# Designing a nanobody against a DUF3244 protein

The target is a DUF3244 domain-containing protein from Bacteroidales.

Target sequence: MFLSFLACGELVAANEISREVKIKIVILGGDRPRPRSEQSWDIVAAELNGNLLFINFYETVGKVTITVKNSYGQIVCSHPCDTTFEPVVIMNVPVDKDNYTINIIGDQIEAYGEYYL

Starting nanobody, numbered sequentially along its chain: QVQLVESGGGSVQAGGSLRLSCAASGSISSFNLLAWFRQAPGKGREGVAVIYRGGVLFDAVKGRFTISQDNAKNTLYLQMNSLKPEDTAMYYCAAFRFDLDSSGRPYKTTKQYWGQGTQVTVSS

Structure prediction before any mutation:
Amino acid sequence: MFLSFLACGELVAANEISREVKIKIVILGGDRPRPRSEQSWDIVAAELNGNLLFINFYETVGKVTITVKNSYGQIVCSHPCDTTFEPVVIMNVPVDKDNYTINIIGDQIEAYGEYYL
Amino acid sequence: QVQLVESGGGSVQAGGSLRLSCAASGSISSFNLLAWFRQAPGKGREGVAVIYRGGVLFDAVKGRFTISQDNAKNTLYLQMNSLKPEDTAMYYCAAFRFDLDSSGRPYKTTKQYWGQGTQVTVSS
Repeated sequence: MFLSFLACGELVAANEISREVKIKIVILGGDRPRPRSEQSWDIVAAELNGNLLFINFYETVGKVTITVKNSYGQIVCSHPCDTTFEPVVIMNVPVDKDNYTINIIGDQIEAYGEYYL
Repeated sequence: QVQLVESGGGSVQAGGSLRLSCAASGSISSFNLLAWFRQAPGKGREGVAVIYRGGVLFDAVKGRFTISQDNAKNTLYLQMNSLKPEDTAMYYCAAFRFDLDSSGRPYKTTKQYWGQGTQVTVSS
């Protein structure tokens, strides 16, 4: 849902430069139960503040690697972590205009998100 | 509601130094993440230094900038050394609070507060 609402410079002009951009994370799989009727944000949520990507794990999902790729498929940031001990992940991502994908991959979870700059 | 006010910006020659300050109206120790961001004309906002839960998390400018906090003065600092023309930007102080449970796990959306910015201009 990055369409006209993220072009959402149309929201109040004085606050057009939003401090945060919420990123929808979609759970694709893993050995842990997926939310059936509820949303991925019961497990993990992401938001972007400038070039700082915040990824919050509301439940431990074991060890994961978080990868950010540009529109050419090139890895621009990669962070392995154990969500038991690092439930808040902060990544420094590029500021260049592009479409980016986030992949969160581990035994207990496979998840995906998109954002653009 | 917390207010953040930056100061210490100005013009300086390349190779020079500046120290930015960010005074907070509320207790700075109540935030788990404190940061300096910058935005140059035509570019996105870039985080340049971050303290997370009392420890320096990263430094985007290869050790030229040092972030620190003084809880007694309720102030966040950015010491900028070896300044280059590419460091010219508006600099913003930001404070974030992750609502964490007793195990350090987040359970609510992050609250954030931003200052109005202070201009730094580095001439060659």

All structures and binding changes here are computational predictions, unconfirmed by measurement.

## CDR2 and CDR3

Problem: Does mutating phenylalanine 58 to histidine hurt the binder's predicted binding?

Solution: Yes, it hurts predicted binding. In CDR2, Phe58 rests against target Leu52 and Asn92, while histidine keeps only Asn92. Losing a hydrophobic contact probably outweighs a new salt bridge between binder Lys108 and target Asp42. The starting design remains the running best, the basis for each new variant and comparison.

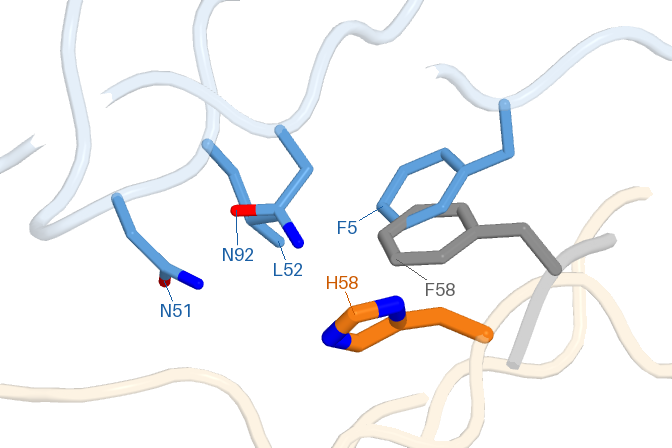
Phenylalanine 58 (gray) to histidine (orange), with target residues including Leu52 and Asn92 in blue. Dashes in these pictures mark polar contacts in a single prediction; some don't hold up in repeat predictions, and the text doesn't count them.

Problem: Is the variant with tyrosine 52 to phenylalanine, phenylalanine 96 to proline and glutamine 112 to leucine a weaker or stronger partner?

Solution: Far weaker, the prediction suggests. Originally, Tyr52 touches target Val88 and Ile90, Phe96 touches target Asn49 and Phe54, and Gln112 hydrogen-bonds to target Glu20 and Asn49. The variant cannot be placed reliably, so no single mutation can be blamed.

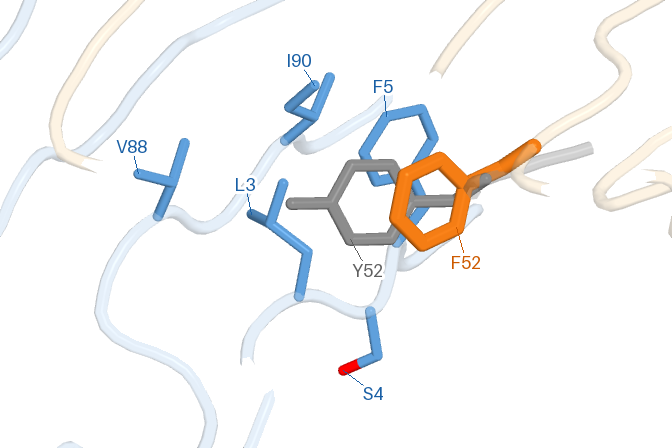
Tyrosine 52 to phenylalanine, with target Val88 and Ile90.

Problem: Do proline 106 to valine and glutamine 112 to aspartate cost us anything?

Solution: Yes, much predicted binding is lost. In CDR3, Pro106 nestles among target Asn56, Phe57, Tyr58, Pro87 and Val88. No dependable complex emerges for the variant; perhaps valine fits poorly, or target Glu20 repels the aspartate.

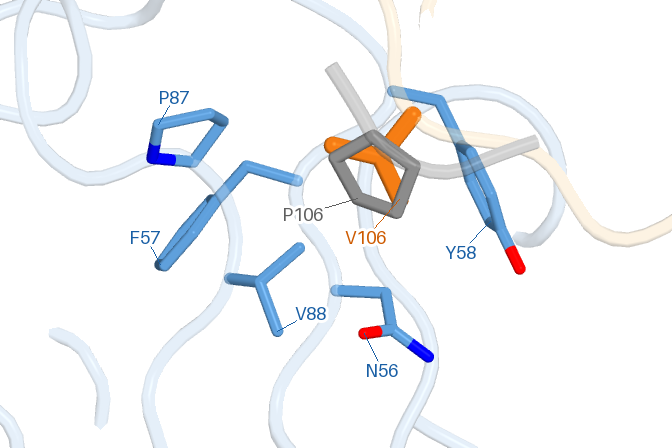
Proline 106 to valine, with target Asn56, Phe57, Tyr58, Pro87 and Val88.

Problem: Do phenylalanine 98 to tryptophan and arginine 105 to phenylalanine hurt binding?

Solution: No, they are predicted to help, and both join the running best. Trp98 keeps target Phe54 and Val88 but drops Asn56. Phe105 gives up arginine's hydrogen bonds to the target backbone while still covering target Tyr58, Glu59, Thr60 and Pro87. More aromatic surface may suit these patches, though the pair shares the credit.

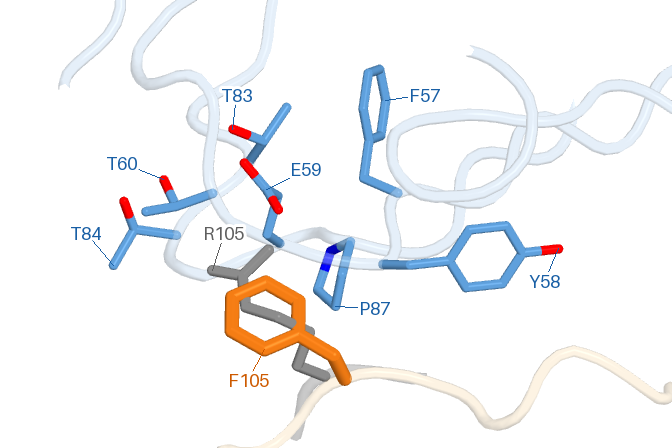
Arginine 105 to phenylalanine, with target Tyr58, Glu59, Thr60 and Pro87.

Problem: Is the threonine 110 to proline variant a weaker or stronger partner?

Solution: Stronger, as modelled, so Pro110 is carried forward. Threonine only grazes target Asn56, whereas proline lies against target Glu47 and Phe54. The binder shifts, letting Trp98 hydrogen-bond to target Asn56 and Phe105 reach target Thr84. Proline's rigid ring may both add packing and steady CDR3.

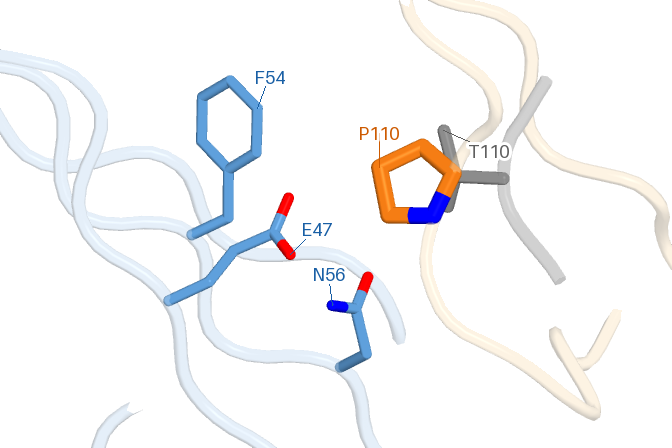
Threonine 110 to proline, with target Glu47, Phe54 and Asn56.

Problem: Does leucine 57 to serine cost us anything?

Solution: Yes, predicted binding falls. In CDR2, Leu57 leans on target Ile90, while small, polar serine finds no lasting partner. That hydrophobic pairing appears useful.

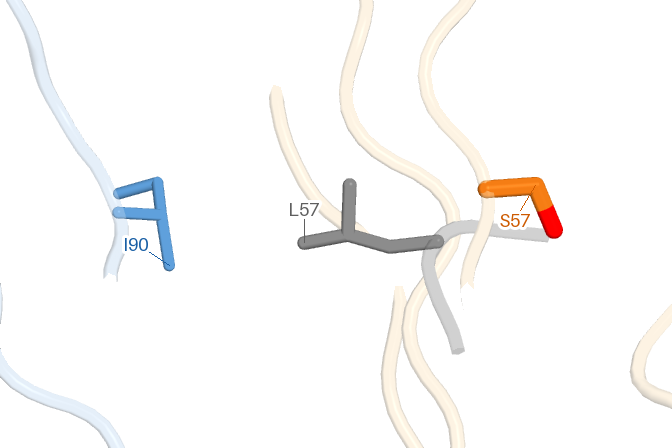
Leucine 57 to serine, with target Ile90.

## Along the CDR3 loop

Problem: Do tryptophan 98 to phenylalanine and leucine 100 to tyrosine hurt binding?

Solution: Yes, predicted binding suffers greatly. Phe98 retains target Phe54 and Val88 but loses the hydrogen bond to target Asn56, and the binder moves. Tyr100 reaches target Val88, where leucine had no regular contact, but that apparently cannot compensate.

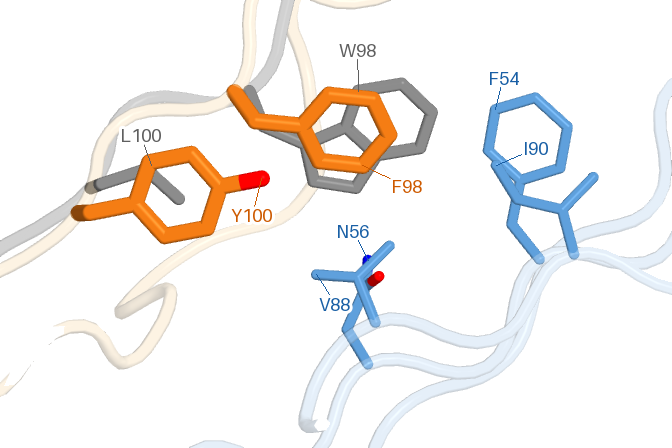
Tryptophan 98 to phenylalanine and leucine 100 to tyrosine, with target Phe54, Asn56 and Val88.

Problem: Is the variant with only tryptophan 98 to phenylalanine a weaker or stronger partner?

Solution: Much weaker, by prediction. Phenylalanine still touches target Phe54, Asn56 and Val88, but lacks the ring NH that donates tryptophan's hydrogen bond. Binder Pro110 also leaves target Phe54. This isolates position 98, where both the bond and the larger ring probably matter.

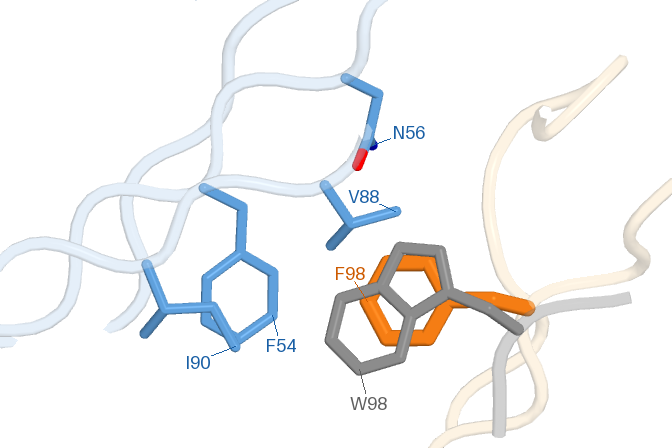
Tryptophan 98 to phenylalanine, with target Phe54, Asn56, Val88 and Ile90.

Problem: Do tryptophan 98 to phenylalanine, leucine 100 to tyrosine and glutamine 112 to lysine cost us anything?

Solution: Yes, computed binding drops. The binder repositions, the hydrogen bond to target Asn56 disappears, and Tyr100 merely brushes target Val88. Where Gln112 hydrogen-bonds to target Glu20, positively charged lysine forms salt bridges with both Glu20 and Glu47, which may soften the loss.

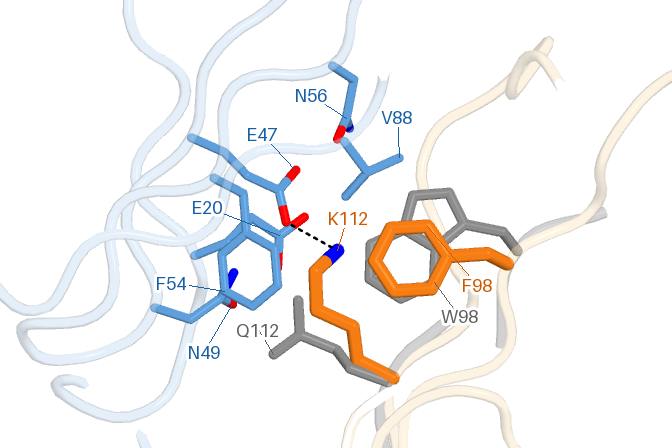
Glutamine 112 to lysine and tryptophan 98 to phenylalanine, with the old binder overlaid on the new pose and target Glu20, Glu47, Phe54 and Asn56.

Problem: Do phenylalanine 96 to tyrosine, phenylalanine 105 to histidine and tyrosine 107 to methionine hurt binding?

Solution: Yes, they hurt modelled binding. The binder shifts, Tyr96 keeps target Phe54 and hydrogen-bonds to target Asn49, and His105 trades contact with target Thr84 for hydrogen bonds to the target backbone at Thr60 and Thr83. Position 107 stays marginal beside target Tyr58. The new bonds may not repay the cost of stripping water from polar groups.

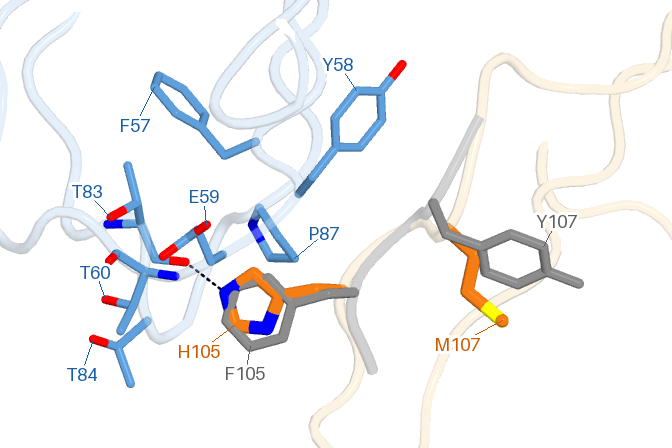
Phenylalanine 105 to histidine and tyrosine 107 to methionine, with target Tyr58, Thr60, Thr83 and Thr84.

Problem: Is the variant pairing tryptophan 98 to phenylalanine with glutamine 112 to lysine a weaker or stronger partner?

Solution: Weaker, the computation suggests. Again the hydrogen bond to target Asn56 goes, and Lys112 bridges target Glu20 and Glu47. The penalty is smaller than with Phe98 alone, implying that lysine helps.

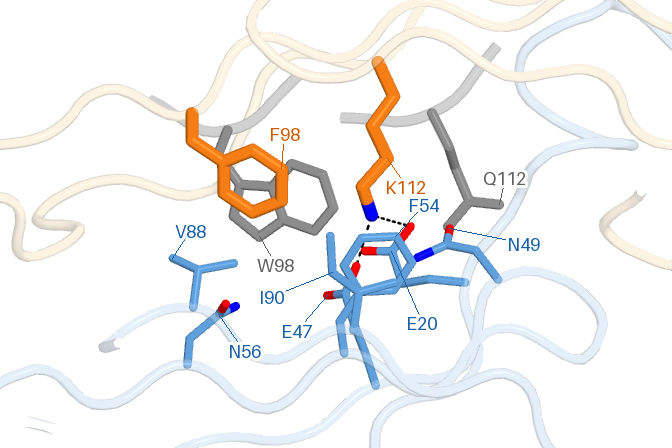
Glutamine 112 to lysine and tryptophan 98 to phenylalanine, with target Glu20, Glu47, Phe54 and Asn56.

## CDR1 with the other loops

Problem: Do leucine 33 to arginine and phenylalanine 58 to isoleucine cost us anything?

Solution: Yes, predicted binding falls sharply. Leu33 in CDR1 contacts target Phe54 and Ile90, and Phe58 covers target Leu52 and Asn92. A charge against that first, hydrophobic patch may be costly, but the variant yields no trustworthy arrangement to inspect.

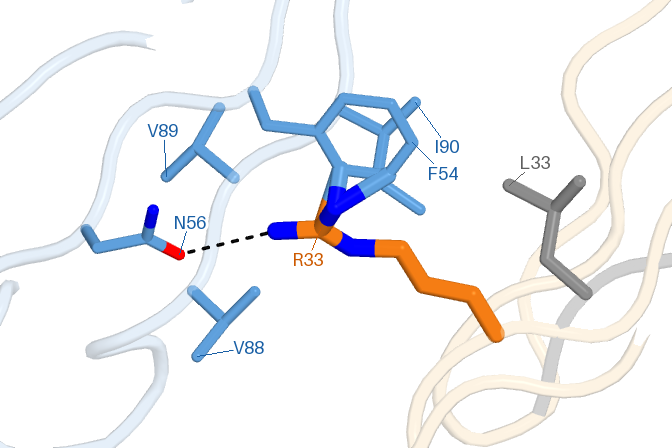
Leucine 33 to arginine, with target Phe54, Val88 and Ile90.

Problem: Do leucine 33 to alanine, tyrosine 107 to threonine and glutamine 112 to lysine hurt binding?

Solution: No, they help predicted binding, and all three enter the running best. Ala33 gives up target Phe54 and scarcely reaches Ile90, while Thr107, like tyrosine, only skims target Tyr58. Lys112 replaces a hydrogen bond with salt bridges to target Glu20 and Glu47. That is the likeliest source of the gain, though it is not isolated here.

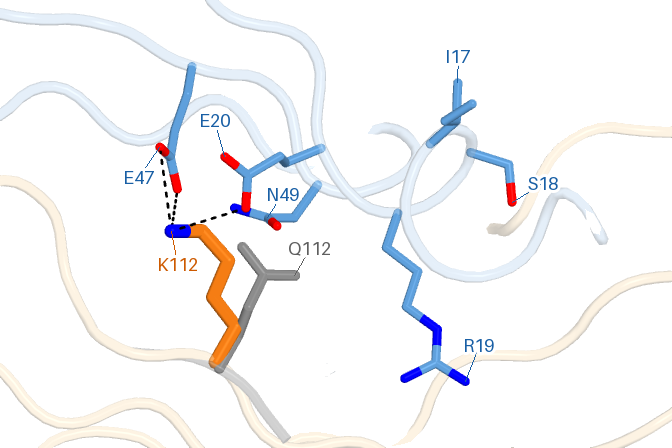
Glutamine 112 to lysine, with target Glu20, Glu47 and Asn49.

## Loop side chains facing the target's strands

Problem: Is the tyrosine 52 to proline variant a weaker or stronger partner?

Solution: Weaker, as modelled. Tyr52 covers target Val88 and Ile90, but proline holds neither, and binder Leu57 loses Ile90 too. Proline may distort CDR2 as well as removing an aromatic surface.

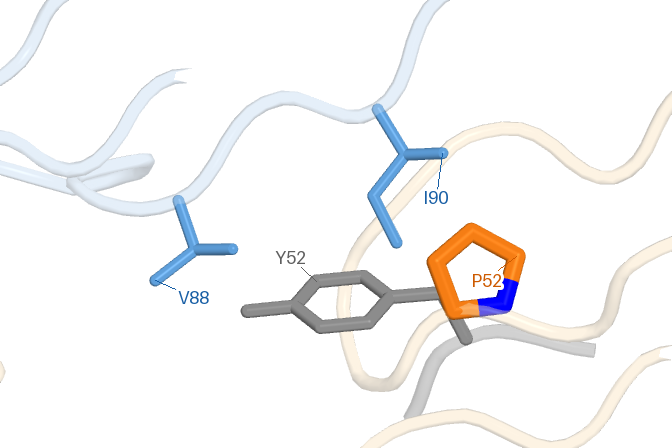
Tyrosine 52 to proline, with target Val88 and Ile90.

Problem: Does phenylalanine 96 to leucine cost us anything?

Solution: Yes, a great deal of predicted binding. Leucine keeps target Phe54 but loses Asn49. The binder shifts, separating Pro110 from target Phe54 and breaking the backbone hydrogen bond between framework Arg45 and target Asn51. Hydrophobicity alone seems insufficient; the flat ring may help seat the binder.

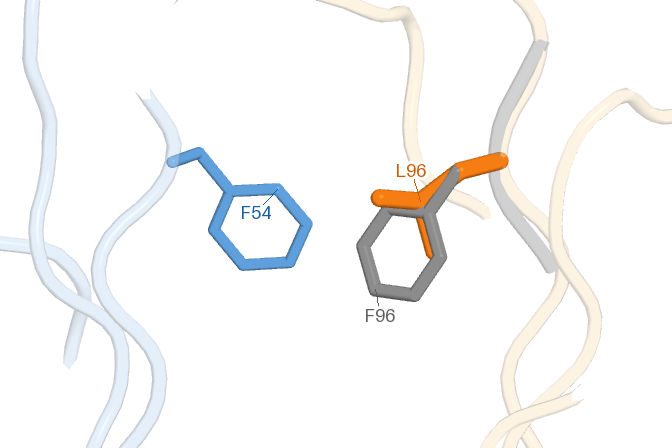
Phenylalanine 96 to leucine beside target Phe54, with the old binder overlaid on the new pose.

Problem: Do phenylalanine 58 to tyrosine and lysine 108 to leucine hurt binding?

Solution: Yes, they badly hurt computed binding. The new tyrosine hydrogen-bonds to target Asn92 but loses Leu52. Lys108 hardly meets target Tyr58, whereas leucine engages it along with target Asp42, Val44 and Ala45. The binder moves, and its Phe105 and Pro106 lose some packing, so the new contacts may displace better ones.

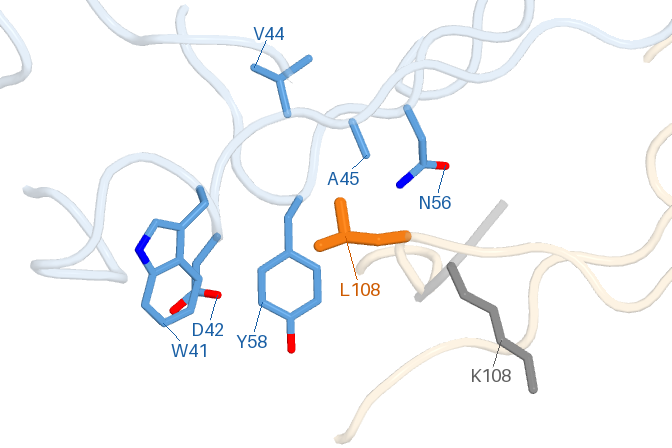
Lysine 108 to leucine, with target Asp42, Val44, Ala45 and Tyr58.

Problem: On the present running best, does tryptophan 98 to phenylalanine make a weaker or stronger partner?

Solution: Weaker, by prediction. The hydrogen bond to target Asn56 vanishes, and binder Pro110 slips off target Phe54. Tryptophan appears valuable even with Ala33, Thr107 and Lys112 in place.

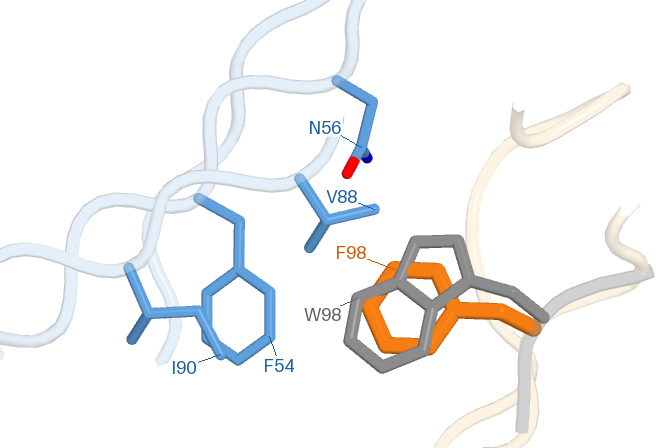
Tryptophan 98 to phenylalanine, with target Phe54, Asn56, Val88 and Ile90.

Problem: Do phenylalanine 58 to arginine, phenylalanine 105 to isoleucine and threonine 109 to alanine cost us anything?

Solution: Yes, modelled binding declines. Arg58 abandons target Leu52 and Asn92, and the smaller Ile105 loses target Glu59 and Thr84. Ala109 replaces threonine's glancing contacts with a backbone hydrogen bond to target Tyr58, apparently too little to offset the lost packing.

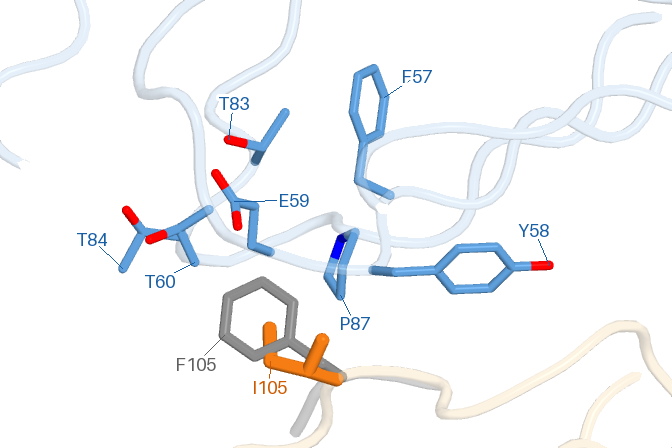
Phenylalanine 105 to isoleucine, with target Tyr58, Glu59, Thr60, Thr84 and Pro87.

## The whole interface

The overall best design carries Ala33, Trp98, Phe105, Thr107, Pro110 and Lys112, and is predicted to bind far better than the starting nanobody.

Final sequence: QVQLVESGGGSVQAGGSLRLSCAASGSISSFNALAWFRQAPGKGREGVAVIYRGGVLFDAVKGRFTISQDNAKNTLYLQMNSLKPEDTAMYYCAAFRWDLDSSGFPTKTPKKYWGQGTQVTVSS

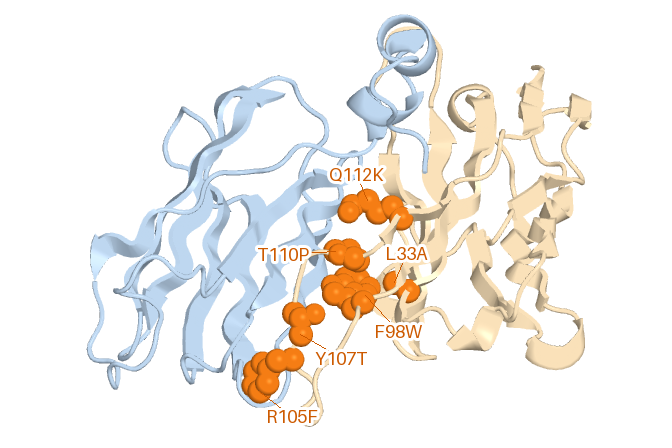
The final complex, with the target pale blue, the binder pale orange and side chains that differ from the start as orange spheres.

The predictions favor aromatic and hydrophobic side chains over the target's strands. In CDR3, that means Phe96 and Pro110 against target Phe54, and Trp98 both packing there and hydrogen-bonding to target Asn56. In CDR2, it means Tyr52 and Leu57 on target Ile90, and Phe58 on target Leu52. Combined mutations suggest, less directly, keeping Phe105 and Pro106 against target Tyr58 and Pro87, and a positive Lys112 beside target Glu20 and Glu47.

The predictions disfavor smaller side chains at binder positions 96 and 98, proline at 52, polar replacements at 57 and 58, and possibly a charge at 33. Added hydrogen bonds look like a poor bargain when they come at the expense of this packing.